Client: The target is peptide methionine sulfoxide reductase MsrB, an enzyme that repairs oxidized methionine. What site does the minibinder face?

Target sequence: MSKKNLDHLSEEQRYVTQEKGTEAPFTGELLHNKESGTYQCVCCGADLFSSDTKFDSGTGWPSFYDVMSSTAVKVEVDHSHGMVRQEVLCGSCNAHLGHVFNDGPDPTGLRYCINSLSLEFEKD

Starting minibinder: GERERKLRELRERIEKTEREAKEVVKELKEKGAEKKAKKFAIASQSLISDRYDVLNQPWTIEQLERFLDSTEEIFKKRAKKVLKEVEEENQ

In silico complex, binder last:
Amino acid sequence: MSKKNLDHLSEEQRYVTQEKGTEAPFTGELLHNKESGTYQCVCCGADLFSSDTKFDSGTGWPSFYDVMSSTAVKVEVDHSHGMVRQEVLCGSCNAHLGHVFNDGPDPTGLRYCINSLSLEFEKD
Amino acid sequence: GERERKLRELRERIEKTEREAKEVVKELKEKGAEKKAKKFAIASQSLISDRYDVLNQPWTIEQLERFLDSTEEIFKKRAKKVLKEVEEENQ
């Protein structure tokens, strides 16, 4: 496995992205961000989500109904805890981002539920 | 201790919401809305991604309560909306 430099990450960012942790709901810096721009992987800087697809889900985490591109993320089936969930990973570096659900809005019907700690925002 | 008691109360809230979701699904099916009943069931499960996993998180009771409050409100709004849509369609 290739070594990657994560020295820029806080302990909490490492917990989320490298140990599949989940930030507590309603605590993320980007939860209420409404600025126009791009949400990037905090680990590697890859573009993941556009502000155009961000919506208020009421769940306590940043939510997007679509990805930046078809390769921006990877989705893997997560069978942990006896439930089936779809884990969302950074397509470039495999950092854990969150999960995707089928209860989202049109046009996709998807809700990418993403830890604010896995993201960095680049304002337009 | 006090945390364990609070967690049992939160588990009971999750169980209550699950029962309410089943009742809404049953009502939708009784009214002939099979597709909407299935969509609502899926959305209800997705709203609480792991019905009991949140109680295992190292979050404060306040954070858990906030999450349950918010997701219960979303559930109620969705239920009210779909039931009204079906009633209007059956008029």
């Amino acid at each position: 496995m290739s070594k990657k430099n994560l020295d820029h990450l806080s302990e909490e960012q490492r917990y989320v992205t490298q140990e599949k942790g989940t930030e507590a709901p309603f605590t993320g810096e980007l939860l209420h961000n409404k600025e126009s721009g791009t949400y990037q992987c905090v680990c590697c800087g890859a573009d993941l989500f556009s502000s155009d697809t961000k919506f208020d889900s009421g769940t306590g985490w940043p939510s997007f109904y679509d990805v930046m591109s078809s390769t921006a993320v990877k989705v893997e089936v997560d069978h942990s805890h006896g439930m089936v969930r779809q884990e969302v990973l950074c397509g470039s570096c495999n950092a854990h981002l969150g999960h995707v659900f089928n209860d989202g809005p049109d046009p996709t019907g998807l809700r990418y539920c993403i830890n604010s700690l896995s993201l960095e925002f680049e304002k337009d | 201790g006090e945390r364990e008691r609070k967690l049992r109360e939160l588990r009971e809230r999750i169980e209550k919401t699950e029962r309410e979701a089943k009742e809404v699904v049953k009502e939708l099916k009784e009214k002939g809305a099979e597709k909407k009943a299935k969509k609502f069931a899926i959305a209800s499960q997705s709203l609480i991604s792991d019905r009991y996993d949140v109680l295992n998180q190292p979050w404060t009771i306040e954070q858990l309560e906030r999450f349950l409050d918010s997701t219960e409100e979303i559930f109620k709004k969705r239920a009210k909306k779909v039931l009204k849509e079906v009633e209007e369609e059956n008029q």

Consultant: The site is mostly loops, including target Thr22 to Phe26, Gly58, Trp61 and Asp103, with Arg85, Phe101 and Arg111 on strands. The binder presents its second and third helices and the loop between them. All structures and binding changes here are computational predictions, not experimental observations.

Client: The first trial is Asp50→Arg in helix 2, where the aspartate only grazes target His81 and Met83.

Consultant: Predicted affinity decreases. The arginine reaches target Trp61 and Phe101 but lies near target Arg85, so charge repulsion probably outweighs the added packing.

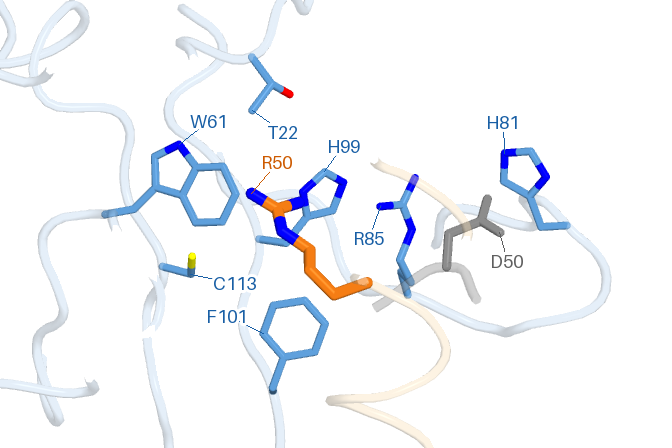
Asp50→Arg near target Trp61, Arg85 and Phe101, with the old side chain gray, the new one orange and target residues blue. Here and below, any dashes link polar atoms that lie close in one sampled model; some don't hold up in repeat predictions, and the text doesn't count them.

Client: What about Ile74→Tyr? This helix 3 isoleucine rests against target Gly58.

Consultant: Predicted binding is greatly reduced, and the binder cannot be placed with confidence. A bulky ring may not fit so close to the target's backbone.

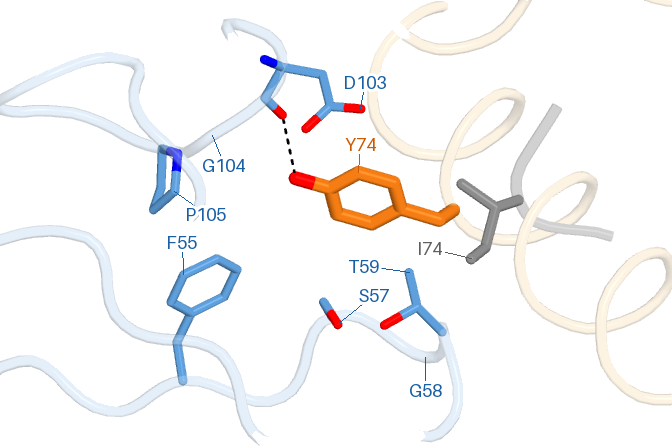
Ile74→Tyr near target Ser57, Gly58 and Thr59.

Client: Asp53→Thr changes a helix 2 residue that leans on target His81.

Consultant: That is expected to hurt. Threonine touches target His81 and Arg85, but presumably suits that positive arginine less well than a negative side chain does.

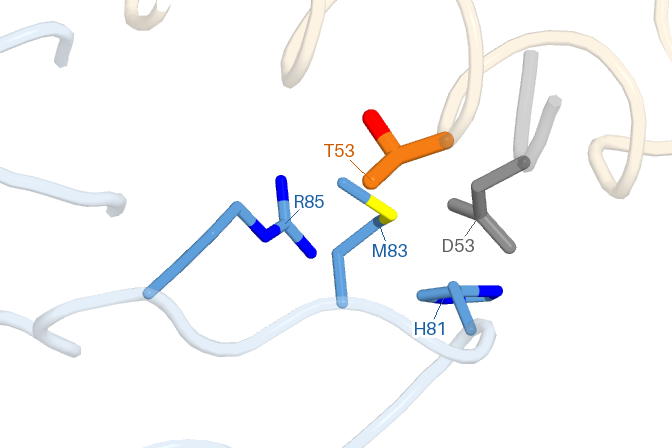
Asp53→Thr with target His81, Met83 and Arg85.

Client: And Trp59→Thr? This loop tryptophan lies across target Thr22, Glu23, Ala24, Pro25 and Trp61.

Consultant: Predicted affinity decreases sharply, and no reliable bound arrangement emerges. Threonine is probably too small to cover that broad patch.

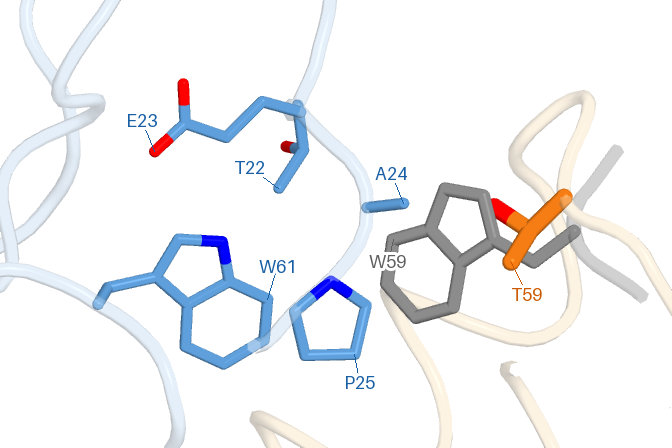
Trp59→Thr beside target Thr22 to Pro25 and Trp61.

Client: In helix 3, Phe67→Tyr alters a ring that meets target Pro25 and Trp61.

Consultant: Predicted binding is improved, and this becomes the current lead. Tyrosine keeps both contacts, while binder Asp53 gains a salt bridge to target Arg85. The hydroxyl has no evident partner, so the benefit may be indirect.

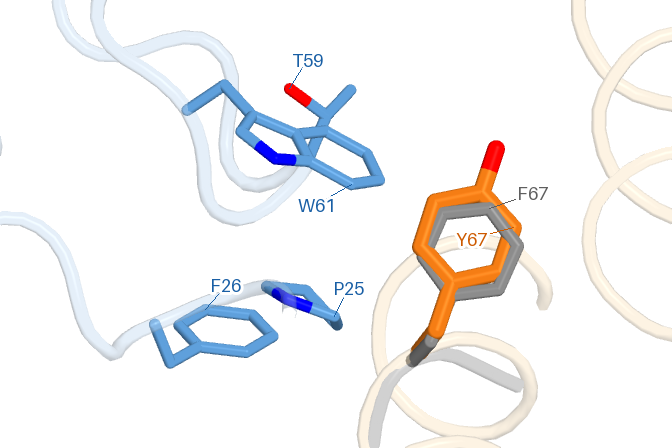
Phe67→Tyr with target Pro25, Phe26, Thr59 and Trp61.

Client: With Tyr67 carried forward, what does Tyr52→Val do? The helix 2 tyrosine contacts target Met83.

Consultant: Predicted binding is essentially unchanged, so the current lead stays. Valine merely brushes target His81, suggesting that the methionine contact contributes little.

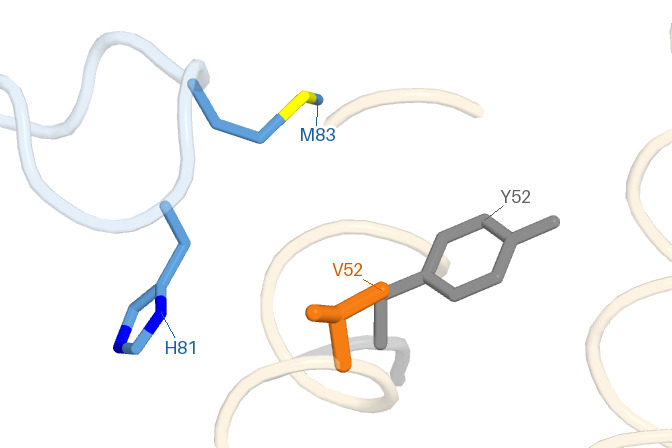
Tyr52→Val near target His81 and Met83.

Client: Tyr67→Thr replaces the ring sitting against target Pro25 and Trp61.

Consultant: This is expected to hurt badly. Threonine retains only target Trp61, and binder Trp59 loses a hydrogen bond to the backbone of target Thr22, among other shifts. Spanning both target residues seems easier with an aromatic ring.

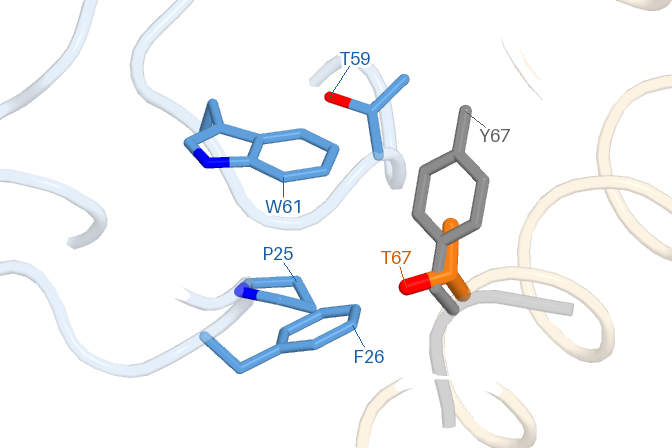
Tyr67→Thr with target Pro25 and Trp61.

Client: How does Leu47→Lys fare? The helix 2 leucine hardly reaches target Asp103 and Arg111.

Consultant: Predicted affinity decreases steeply, leaving the binder's placement uncertain. Lysine might be repelled by target Arg111, or the leucine might support the binder's own packing.

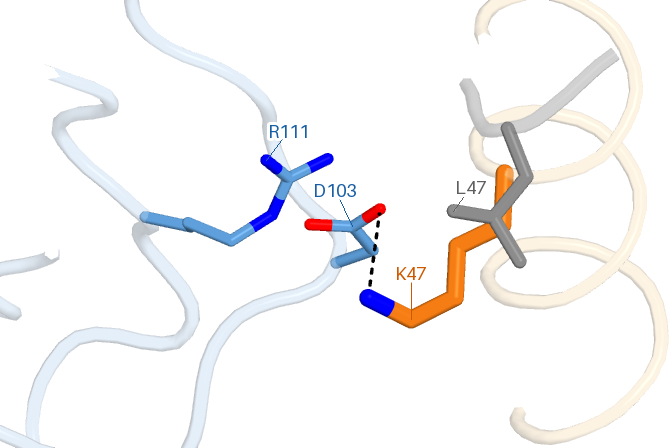
Leu47→Lys near target Asp103 and Arg111.

Client: Ile42→Leu is also in helix 2, at a residue that skims target Asn102.

Consultant: Predicted affinity is about the same, and the substitution is not kept. Leucine makes no lasting target contact, consistent with a peripheral position.

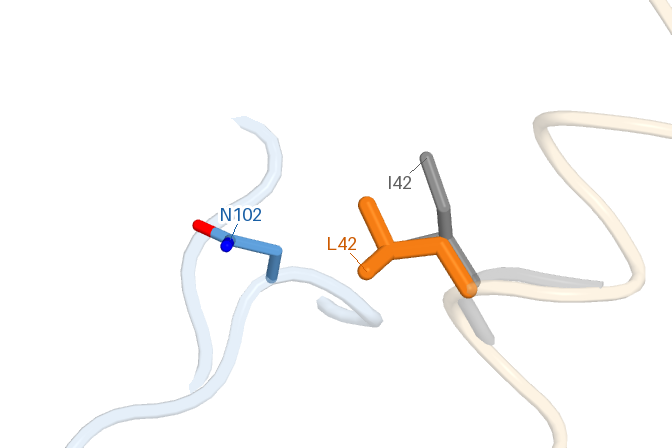
Ile42→Leu near target Asn102.

Client: What about Trp59→Ser? In the current lead, the tryptophan covers target Thr22 to Pro25 and Trp61, and hydrogen-bonds to the Thr22 backbone.

Consultant: Predicted binding is strongly reduced. Serine makes only glancing contact with target Ala24 and Pro25. New contacts elsewhere, including binder Val54 with target Trp61, apparently cannot replace the ring's surface.

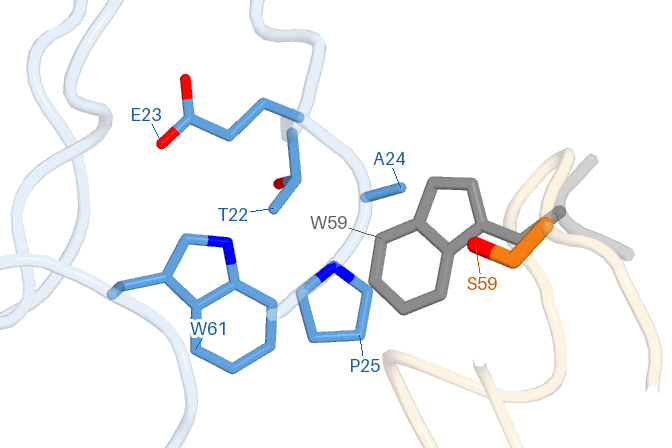
Trp59→Ser beside target Thr22 to Pro25 and Trp61.

Client: Arg78→Lys is in helix 3. The arginine packs against target Asp103, forms a salt bridge with it and hydrogen-bonds to its backbone.

Consultant: There is a large decrease in predicted affinity. Lysine keeps the charge but scarcely touches that aspartate. Arginine's longer reach and branched tip probably let it hold side chain and backbone together.

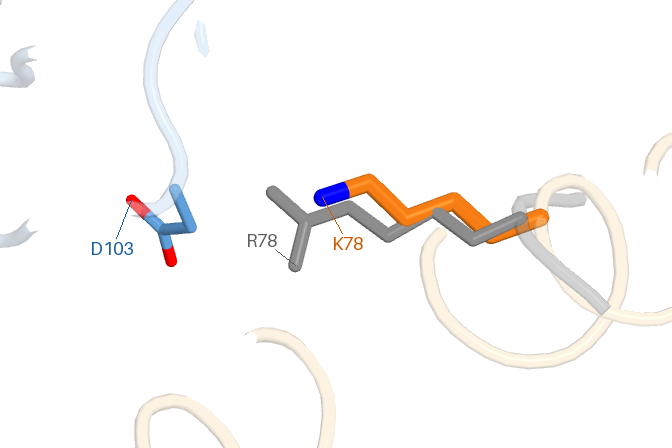
Arg78→Lys with target Asp103.

Client: Leu47→Pro returns to the leucine at the fringe of target Asp103 and Arg111.

Consultant: It is expected to hurt. Proline just grazes target Asp103 and likely strains helix 2. Since lysine also fares poorly, leucine may have a structural role that its sparse target contacts do not reveal.

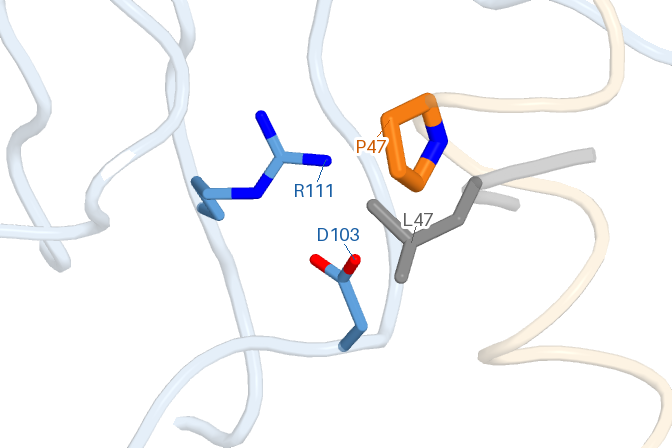
Leu47→Pro near target Asp103 and Arg111.

Client: And Ser70→Gln? This helix 3 serine touches target Phe26 and hydrogen-bonds to the backbone of target Gly58.

Consultant: Predicted affinity decreases greatly. There is no dependable complex to inspect, but glutamine may be too long for this close approach.

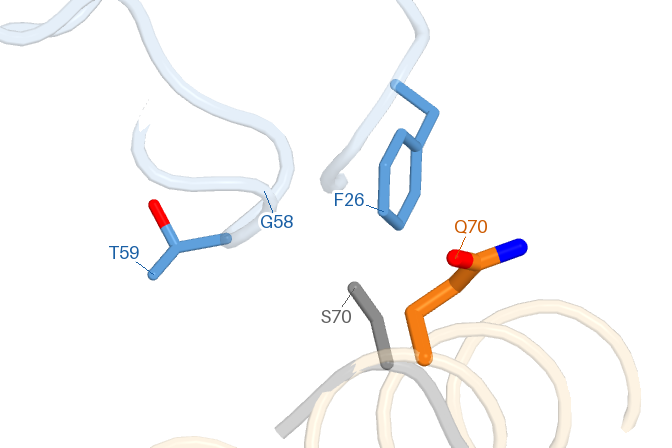
Ser70→Gln with target Phe26, Gly58 and Thr59.

Client: Ser49→Phe changes a helix 2 serine that, in the current lead, lies against target Met83.

Consultant: Predicted binding is about unchanged, so serine stays. Phenylalanine contacts target Met83 and Val84; there appears to be room here, but little reward for filling it.

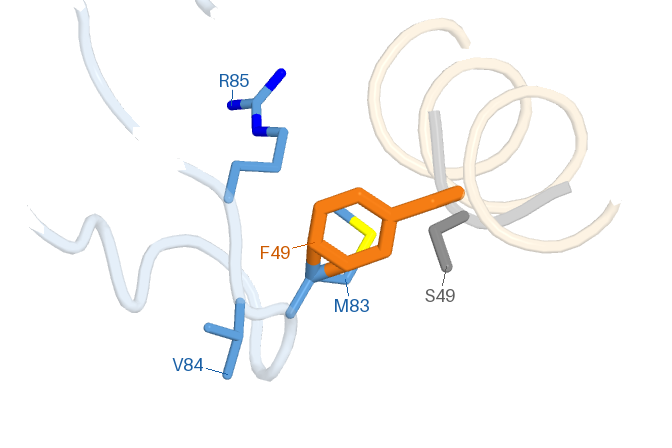
Ser49→Phe with target Met83, Val84 and Arg85.

Client: What does Trp59→Phe do? Again, the tryptophan spans target Thr22 to Pro25 and Trp61, with a hydrogen bond to the Thr22 backbone.

Consultant: Predicted affinity increases substantially, making this the current lead. Phenylalanine covers the same residues without the hydrogen bond. Binder Lys39 gains a salt bridge to target Asp106, binder Ala43 meets target Asp103, and binder Ser46 hydrogen-bonds to the backbone of target Asn102. Some contacts go, including binder Asp50's salt bridge to target Arg85. The smaller ring may preserve coverage while letting helix 2 settle more favorably.

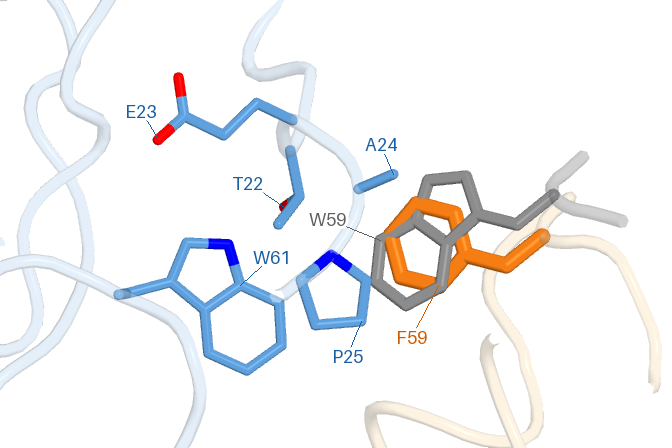
Trp59→Phe beside target Thr22 to Pro25 and Trp61.

Client: With Phe59 and Tyr67 in the binder, the next trial is Asp50→His. The aspartate now touches target Phe101 and forms a salt bridge with target Arg111.

Consultant: Predicted affinity holds roughly level, and aspartate is retained. Histidine lies against target Trp61 and Phe101 and hydrogen-bonds to target Arg111. Being mostly neutral, it probably avoids the repulsion arginine meets here.

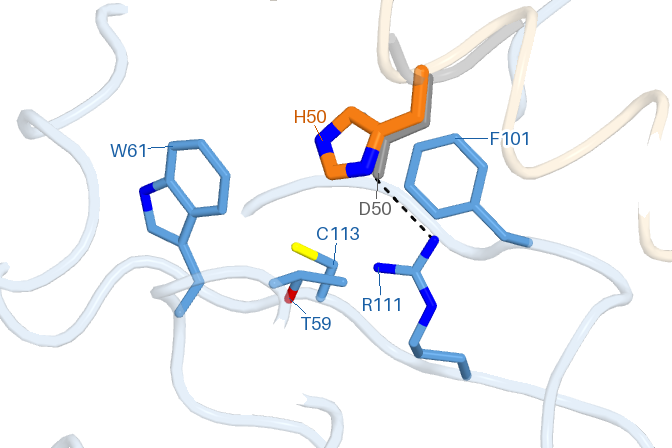
Asp50→His with target Trp61, Phe101 and Arg111.

Client: Tyr67→Phe restores the starting residue. The tyrosine now contacts target Pro25, Thr59 and Trp61.

Consultant: Predicted binding is effectively unchanged, and tyrosine stays. Phenylalanine keeps target Thr59 and Trp61. The hydroxyl's earlier advantage seems to depend on the surrounding design, with the ring mattering more.

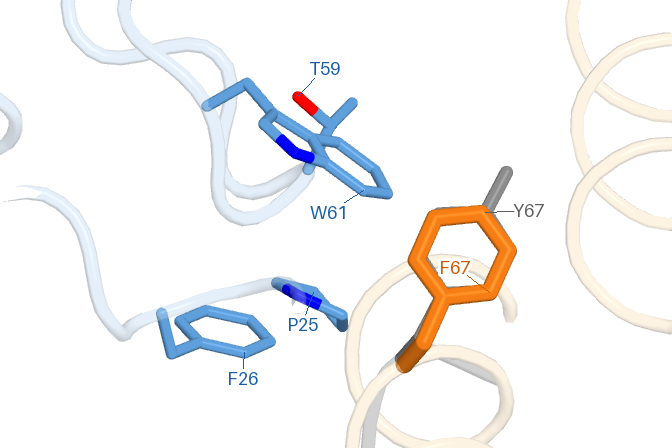
Tyr67→Phe with target Pro25, Thr59 and Trp61.

Client: What of Leu64→Lys? This helix 3 leucine has no persistent contact with the target.

Consultant: Predicted binding is reduced. Lysine makes no stable contact either, yet the bonds to target Asp106 and Asn102 disappear. Losing a hydrophobic residue may disturb how the binder's helices sit together.

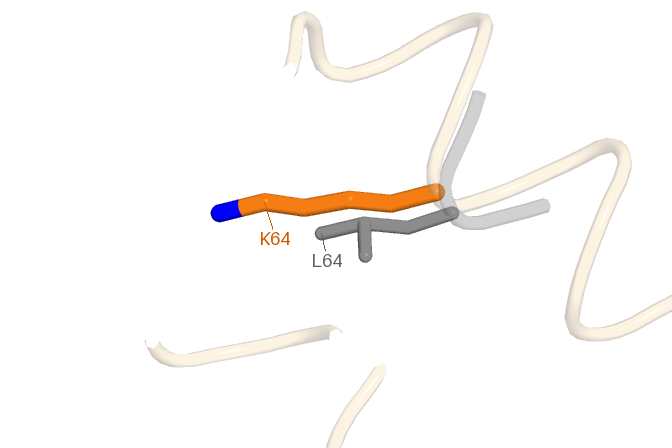
Leu64→Lys, with no target residue close enough to draw.

Client: Ser70→Ala replaces the serine that touches target Phe26 and bonds to the backbone of target Gly58.

Consultant: Predicted affinity is much the same, so the current lead stands. Alanine keeps the Phe26 contact without the hydrogen bond. Set beside glutamine, this suggests that small size matters more than the hydroxyl.

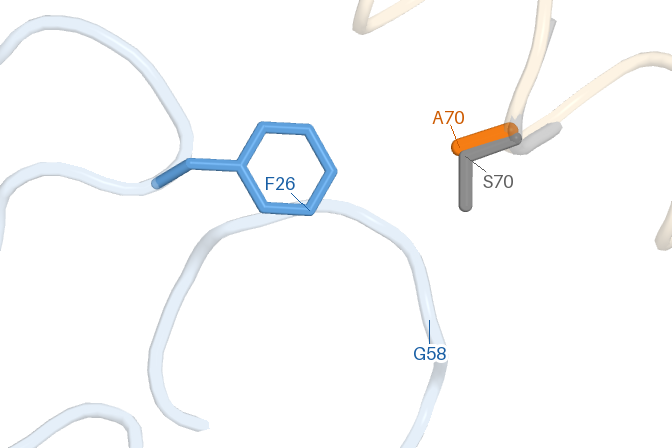
Ser70→Ala with target Phe26 and Gly58.

Client: Which design comes out best overall?

Consultant: The one carrying Trp59→Phe/Phe67→Tyr. Its predicted binding is greatly improved over the start, and its interface is modelled with confidence.

Final minibinder: GERERKLRELRERIEKTEREAKEVVKELKEKGAEKKAKKFAIASQSLISDRYDVLNQPFTIEQLERYLDSTEEIFKKRAKKVLKEVEEENQ

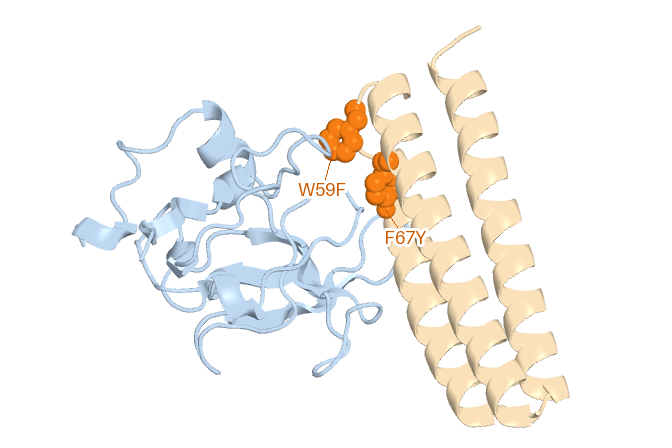
The final complex, with the target pale blue, the binder pale orange and the Trp59→Phe/Phe67→Tyr side chains as orange spheres.

Client: So what does this target want from a binder?

Consultant: The predictions favor aromatic rings at binder positions 59 and 67, over the patch around target Pro25 and Trp61. Phenylalanine is the best residue tried at 59, and alongside it either tyrosine or phenylalanine serves at 67. They also favor arginine at binder position 78 to grip target Asp103, aspartate at 53 facing target Arg85, and aspartate or histidine at 50 near target Arg111. Where helix 3 approaches target Gly58, they prefer serine or alanine at binder position 70 and isoleucine over tyrosine at 74.

On the binder, they argue against small polar residues at 59 or 67, extra bulk at 70 or 74, arginine at 50 and lysine at 78. Binder Leu47 and Leu64 are best kept despite having little or no target contact, while positions 42, 49 and 52 accept the substitutions tried without predicted gain.